# Nanobody design review: an SRPBCC family protein

The target is an SRPBCC family protein from Streptosporangiales.

Target sequence: MPTRLAVAVETDLPPARLFEVLTDWPRHPEWMFLTTARVVAGDGRGVGSELAAFTGVGRLGFLDTMTVTRWEPPTVVAVAHTGWLVRGVGIFRIGGGRLIWAEELSLPLGSLVRPAAKLFMRWTLRRLVRAASG

Starting nanobody, numbered sequentially along the chain: ELQLVESGGGLVQAGGSLTVSCAASGSISGLIVMGWSRQAPGKERELVAEIFMDGDTSYADTVKGRFTISRDNAKNTLYLQMNSLKPEDTAMYYCAAISAWGSSDSPFDYWGQGTQVTVSG

Modelled complex:
Amino acid sequence: MPTRLAVAVETDLPPARLFEVLTDWPRHPEWMFLTTARVVAGDGRGVGSELAAFTGVGRLGFLDTMTVTRWEPPTVVAVAHTGWLVRGVGIFRIGGGRLIWAEELSLPLGSLVRPAAKLFMRWTLRRLVRAASG
Amino acid sequence: ELQLVESGGGLVQAGGSLTVSCAASGSISGLIVMGWSRQAPGKERELVAEIFMDGDTSYADTVKGRFTISRDNAKNTLYLQMNSLKPEDTAMYYCAAISAWGSSDSPFDYWGQGTQVTVSG
């Protein structure tokens, strides 16, 4: 069963600034805990670009591979999660004084992990806003 | 294009209850957020309540504990149950939504026309 997750944070920052930080893949460790991200195919700035994010310590962790499915600066970027473990769709929406992150994922024990995942997602968005402020 | 139509507004006495509804012209299951905003004469539009695609809700402090938002995906309808109404709740109430497929830089992608709620006394 797919797990649906959606969180939002308020922000006064310009959408273009948030989009810039969000999509500057090497900056992900600044706001996404224990996560490094890189472009594996394409230029990382358009539909069809492929990305890989690794969350973990050393060699212990999870690989999240993605294909960009929407690229609409400064308001929308969406991905398909294409990995073996993490599969589904994710979207970031920026506008109206808010940054919104929604995911529809096939996750093991999805309903059991949903509360923790949402706390992590909300915390992560706040860190993104903080990173874009500086 | 998704259309949102509110109904159920009216005149109610202070302390009373009222439910307003928002019927969508299509499926609401793909909407990331649906919500209610209100605007009183001479004031700015205020977000009152929201419900996310995962069922989580959020309320303005001024209505917390008195209002309940819900959505029925099978009926493509959003509801706002308003209890313990006060004269300061008098406003035009607007249904609004954010789609996964929208690309507006405004707070919401879709808005209804509004339904008037007037609380007397």
């Amino acid at each position: 069963m797919p797990t649906r997750l959606a969180v939002a944070v308020e922000t006064d920052l310009p959408p273009a600034r948030l989009f810039e930080v969000l999509t500057d893949w090497p900056r992900h460790p600044e706001w996404m805990f224990l996560t490094t991200a890189r472009v594996v195919a394409g230029d990382g700035r358009g539909v069809g670009s492929e990305l890989a994010a690794f969350t973990g310590v050393g060699r212990l962790g999870f690989l999240d591979t993605m294909t960009v499915t929407r690229w609409e600066p400064p308001t929308v970027v969406a991905v398909a999660h294409t990995g073996w473990l993490v599969r589904g769709v994710g979207i970031f929406r920026i506008g109206g004084g808010r940054l919104i992150w929604a995911e529809e994922l096939s996750l093991p024990l999805g309903s059991l992990v949903r509360p923790a995942a949402k706390l992590f997602m909300r915390w992560t968005l706040r860190r993104l806003v903080r990173a874009a402020s500086g | 294009e998704l259309q949102l139509v509110e109904s159920g507004g009216g005149l109610v006495q202070a302390g009373g209850s009222l439910t307003v509804s928002c019927a969508a012209s299509g499926s609401i299951s793909g909407l990331i957020v649906m919500g209610w905003s209100r605007q009183a004469p001479g004031k700015e539009r205020e977000l009152v309540a929201e419900i996310f695609m995962d069922g989580d809700t959020s309320y303005a402090d001024t209505v917390k504990g008195r209002f309940t938002i819900s959505r029925d995906n099978a009926k493509n309808t959003l509801y706002l149950q308003m209890n313990s109404l006060k004269p300061e709740d008098t406003a035009m109430y607007y249904c609004a939504a954010i789609s996964a497929w929208g690309s507006s830089d405004s707070p919401f992608d879709y808005w209804g026309q509004g339904t008037q709620v007037t609380v007397s006394g």

All structures and binding effects described here are computed predictions, not measurements.

## CDR2 and the charged contacts

Engineered into the starting nanobody, D54I, S99I and S103R are predicted to loosen binding greatly. In the parent sequence, D54 forms a salt bridge with target K118 and hydrogen-bonds to the backbone of target A6. The S99 backbone bonds to target R93, while S103 only grazes the surface. The mutant cannot be placed reliably on the target and is dropped. Isoleucine cannot reproduce aspartate's polar contacts, though any of the three mutations could be responsible.

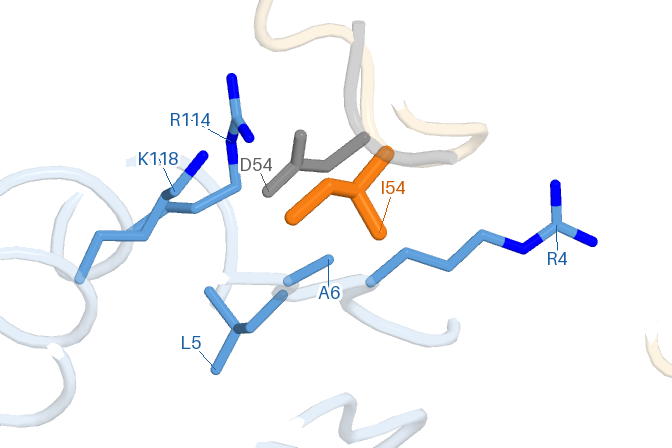
Binder D54I, overlaid on the parent's pose near target A6 and K118, with the old side chain gray, the new one orange and target residues blue. These views use one predicted model apiece and draw its polar contacts as dashes; the description keeps to bonds found in a majority of the models.

For the M53F mutant, the modelled interface binds better. Methionine lies against target R4 and A6. Phenylalanine keeps both contacts and reaches target A102, while the backbone of binder S29 gains a hydrogen bond to target R4. The flat ring probably covers these small alanines more fully. This mutant becomes the parent sequence.

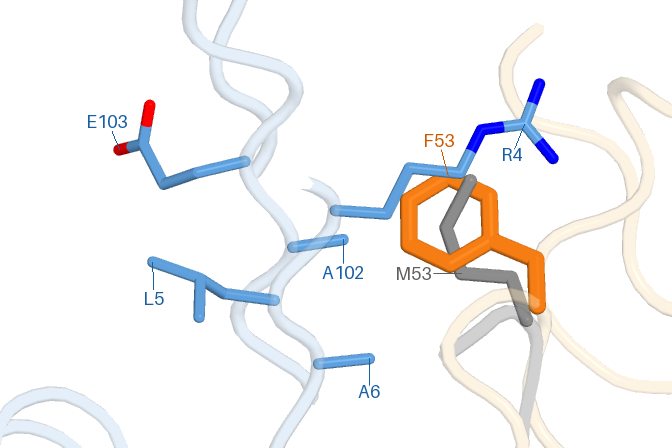
Binder M53F beside target R4, A6 and A102.

Taken together, E50Q, G55A and D109K appear to disfavor binding strongly in the prediction. Binder E50 and D109 normally pair with target R98 and R93, respectively, and G55 has no lasting contact. Neutralizing one acid and reversing the other plausibly explains why no dependable binding mode emerges, but the effects cannot be separated. None is kept.

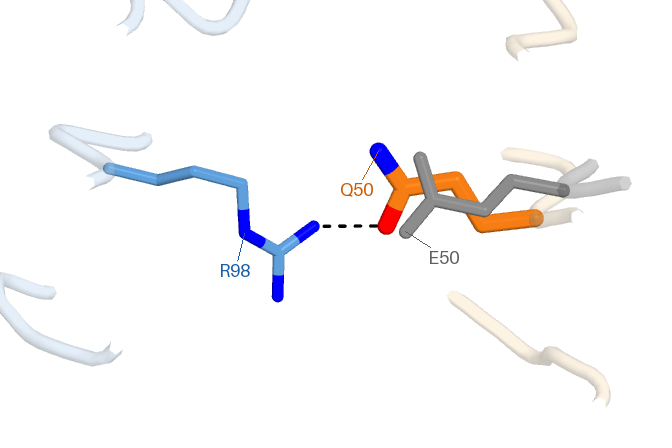
Binder E50Q beside target R98.

The D109V mutant is predicted to bind much worse. Its CDR3 loses the salt bridge to target R93, and valine finds no steady partner. Binder P107 also leaves target G96. New contacts, including binder W101 against target V89 and I91, do not compensate. A nonpolar side chain seems poorly suited to a position facing arginine, and D109 stays.

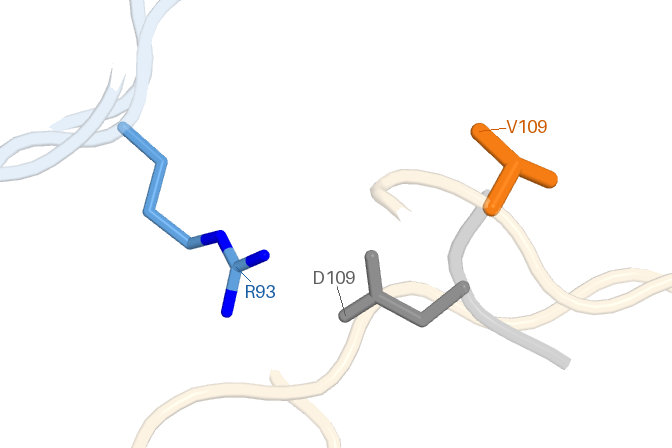
Binder D109V beside target R93.

## Packing against the target's strands

Following F52A and F53W, the nanobody is expected to bind about as tightly as the parent sequence. F52 rests on target A6 and A8, whereas alanine hardly reaches A6. Tryptophan at 53 keeps target R4 and A102, trades A6 for E104 and hydrogen-bonds to the target L5 backbone. A gain at one position may offset a loss at the other. The parent is retained.

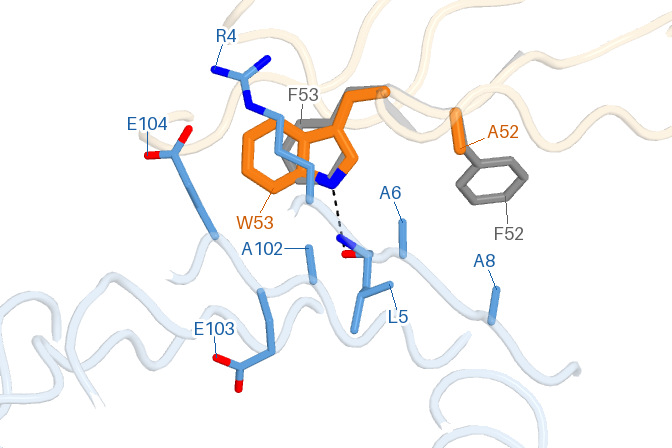
Binder F52A and F53W with target R4, L5, A6, A8, A102 and E104.

Introduced into the parent sequence, I32V loosens predicted binding. This CDR1 isoleucine spans target I91 and A102, but valine, one carbon smaller, touches only A102. The backbone bond from binder S99 to target R93 also disappears. The hydrophobic patch seems to reward the longer reach, and I32 stays.

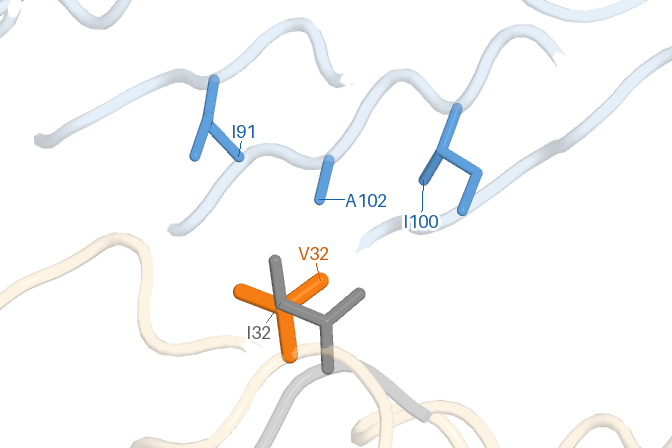
Binder I32V with target I91, I100 and A102.

For the mutant combining G30N, F53I and P107K, computed binding is essentially unchanged. N30 merely brushes target R4, where glycine had no steady contact. I53 keeps R4 but loses target A6 and A102, and binder I32 also loses A102. In CDR3, K107 exchanges proline's contact with target G96 for a salt bridge to target E10, plus packing and a backbone bond with target R98. These gains may balance the poorer packing. The mutations are not carried forward.

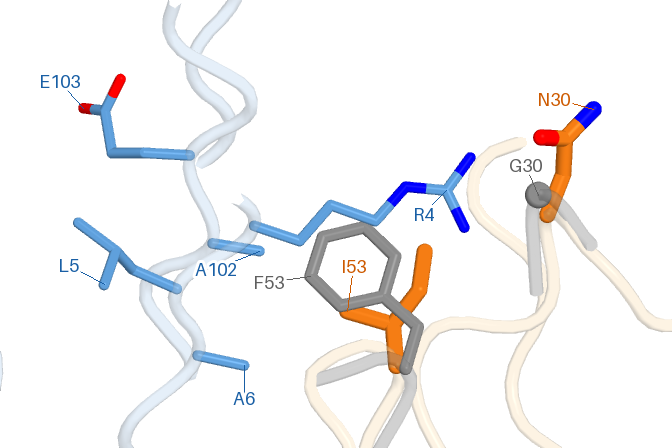
Binder F53I and G30N near target R4, A6 and A102.

## Polar contacts in CDR2 and CDR3

As a group, S29T, D54G and G102L are predicted to disfavor binding heavily. T29 loses the backbone bond to target R4. G54 retains a backbone bond to target R114 but gives up aspartate's packing, its bond to target A6 and its salt bridge to target K118. Of glycine's backbone bonds to target R70 and R93, L102 keeps only the latter. With losses in all three loops, no single mutation can be blamed, and the parent stands.

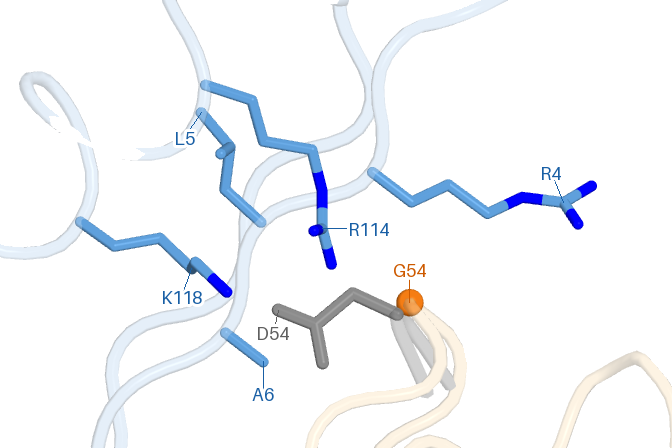
Binder D54G with target A6, R114 and K118.

The mutant carrying D54Q, S104Y and D105S binds far worse in the model and is discarded. In the parent, S104 skims target T75 and R93, and D105 bonds backbone to backbone with target G96. The mutant has no trustworthy pose for comparison. Glutamine at 54 is longer than aspartate and lacks its charge, which may matter beside target K118, but the CDR3 mutations could contribute too.

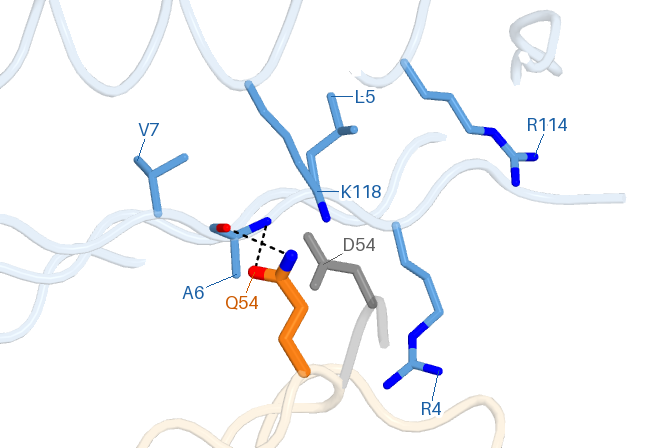
Binder D54Q with target A6, V7, R114 and K118.

Following S103G, predicted binding stays about level with the parent sequence. Serine's hydrogen bond to target E72 is lost, leaving glycine in glancing contact with target R70, E72 and R93. That bond seems to contribute little, perhaps because water can replace it. S103 is retained.

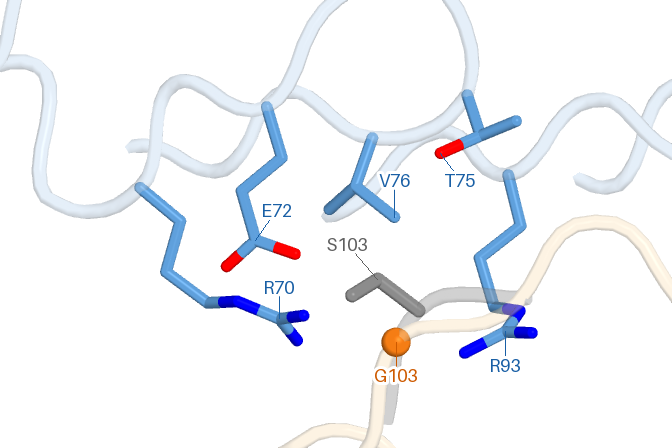
Binder S103G near target R70, E72 and R93.

Built into the parent sequence, D54A sharply weakens predicted binding. Alanine has no carboxylate to pair with target K118 or accept a hydrogen bond from the target A6 backbone, and the mutant finds no reliable placement. This single mutation isolates the importance of D54, which stays. Its loss could be enough to explain the earlier mutants that replaced it.

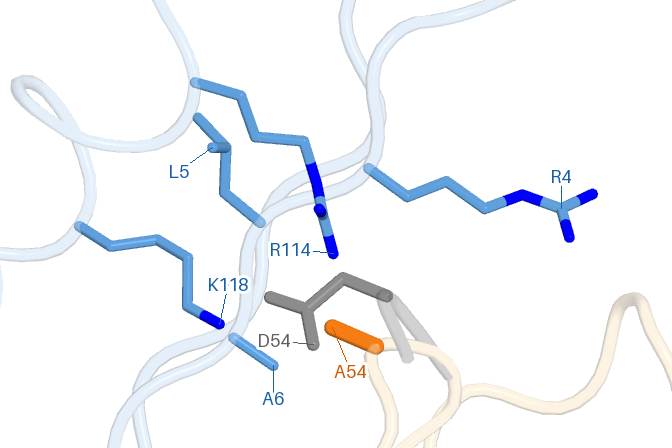
Binder D54A with target L5, A6 and K118.

## The patch around target A102

For the F53V mutant, the interface is computed to bind worse. Phenylalanine covers target R4, A6 and A102, whereas valine only grazes the first two, and neighboring binder D54 loses its packing against R4. Valine is probably too short, which supports the idea that other mutations masked a cost of F53I. F53 remains.

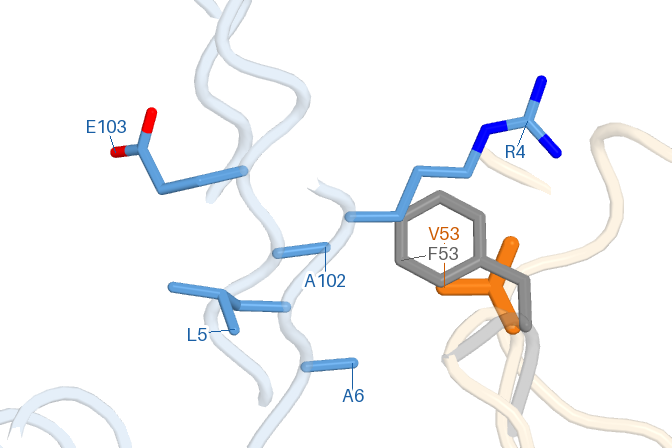
Binder F53V beside target R4, A6 and A102.

Taken as a pair, I32V and D109N appear to disfavor modelled binding. V32 again loses target I91, and N109 forfeits the salt bridge to target R93. Binder W101 gains target V89 and I91, and binder F108 gains target G95, while binder D54 and P107 lose packing on target A6 and G96. The penalty is smaller than for D109V alone, so polar asparagine may be better tolerated, though the contacts do not clearly explain the difference. Neither mutation is kept.

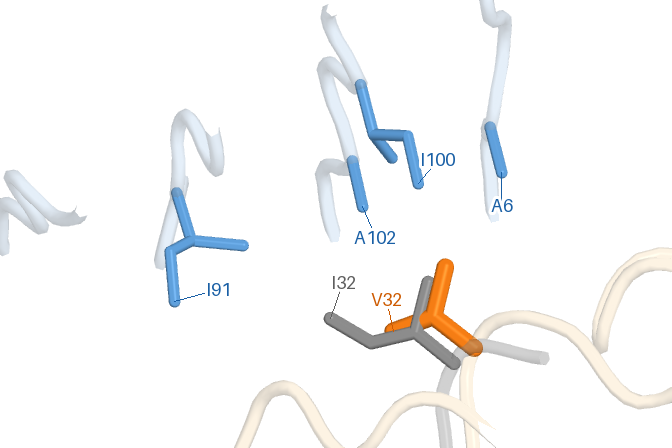
Binder I32V with target A6, I91, I100 and A102.

## CDR3 and CDR1 around target R98 and R4

The D105P and P107R double mutant is predicted to bind far better. P105 preserves the backbone bond to target G96. R107, replacing a proline that simply rested on G96, forms a salt bridge with target E10, hydrogen-bonds to the G96 backbone and lies along target R98, bonding to it through its own backbone despite their like charges. The backbones of binder S103 and S104 gain bonds to target T75 and R93, although binder I32 loses target A102.

Lysine at 107 also reached E10, suggesting that a long, positive side chain suits this site. Proline at 105 may also stiffen the loop, so neither mutation earns sole credit. Both enter the parent sequence.

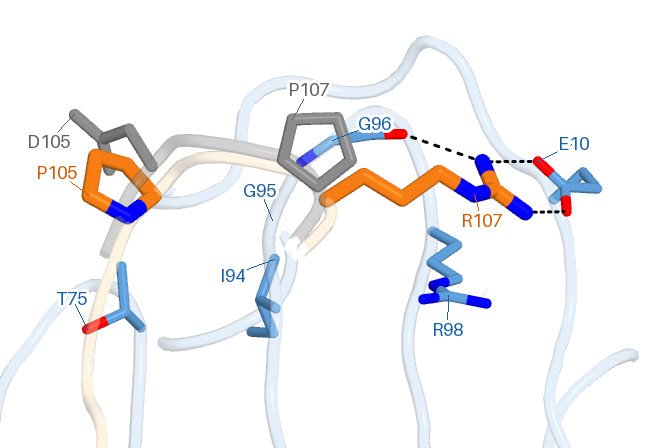
Binder D105P and P107R with target E10, T75, G96 and R98.

Following S29Y, V33I and F108Y, the nanobody is expected to bind more tightly than this updated parent. Y29 keeps the backbone bond to target R4, adds packing against it and hydrogen-bonds to target E104. I33 settles against target I100, which valine scarcely reached. Y108, like phenylalanine, only brushes target R98.

Nearby, binder I32 swaps target I91 for A102, binder F52 gains target V7, and the binder F53 backbone bonds to target R4, while binder D54 loses some packing. The larger CDR1 side chains are plausible sources of the gain, but neither is tested alone. All three mutations are kept.

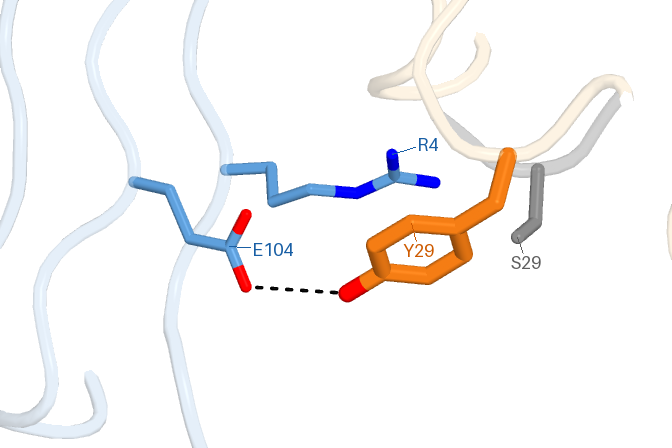
Binder S29Y with target R4 and E104.

## What the target wants from a binder

The best design carries S29Y, V33I, M53F, D105P, P107R and F108Y. Its interface is modelled with confidence, and it is predicted to bind far better than the starting nanobody.

Final sequence: ELQLVESGGGLVQAGGSLTVSCAASGSIYGLIIMGWSRQAPGKERELVAEIFFDGDTSYADTVKGRFTISRDNAKNTLYLQMNSLKPEDTAMYYCAAISAWGSSPSRYDYWGQGTQVTVSG

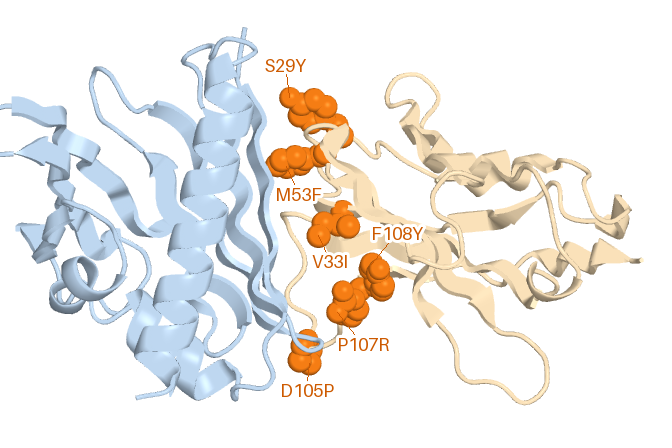
The whole final complex, with the target pale blue, the binder pale orange and side chains that differ from the start as orange spheres.

The predictions favor acidic binder residues opposite the target's basic ones, most clearly D54 at target K118 and D109 at target R93. Binder E50 pairs with target R98, and binder D56 with target K118 and R122, though their individual contributions are untested. Opposite target E10, the favored residue is arginine at binder position 107, accompanied by P105. The CDR3 backbone supplies further hydrogen bonds to target R70, T75, R93 and G96.

Across the target's strands, the predictions favor side chains large enough to reach the surface: an aromatic ring at binder position 53, isoleucine at 32 and, with less direct support, tyrosine at 29 and isoleucine at 33. The side chain of binder S103 appears dispensable. The predictions argue against replacing D54, removing the negative charge at 109, or shrinking position 32 or 53 to valine.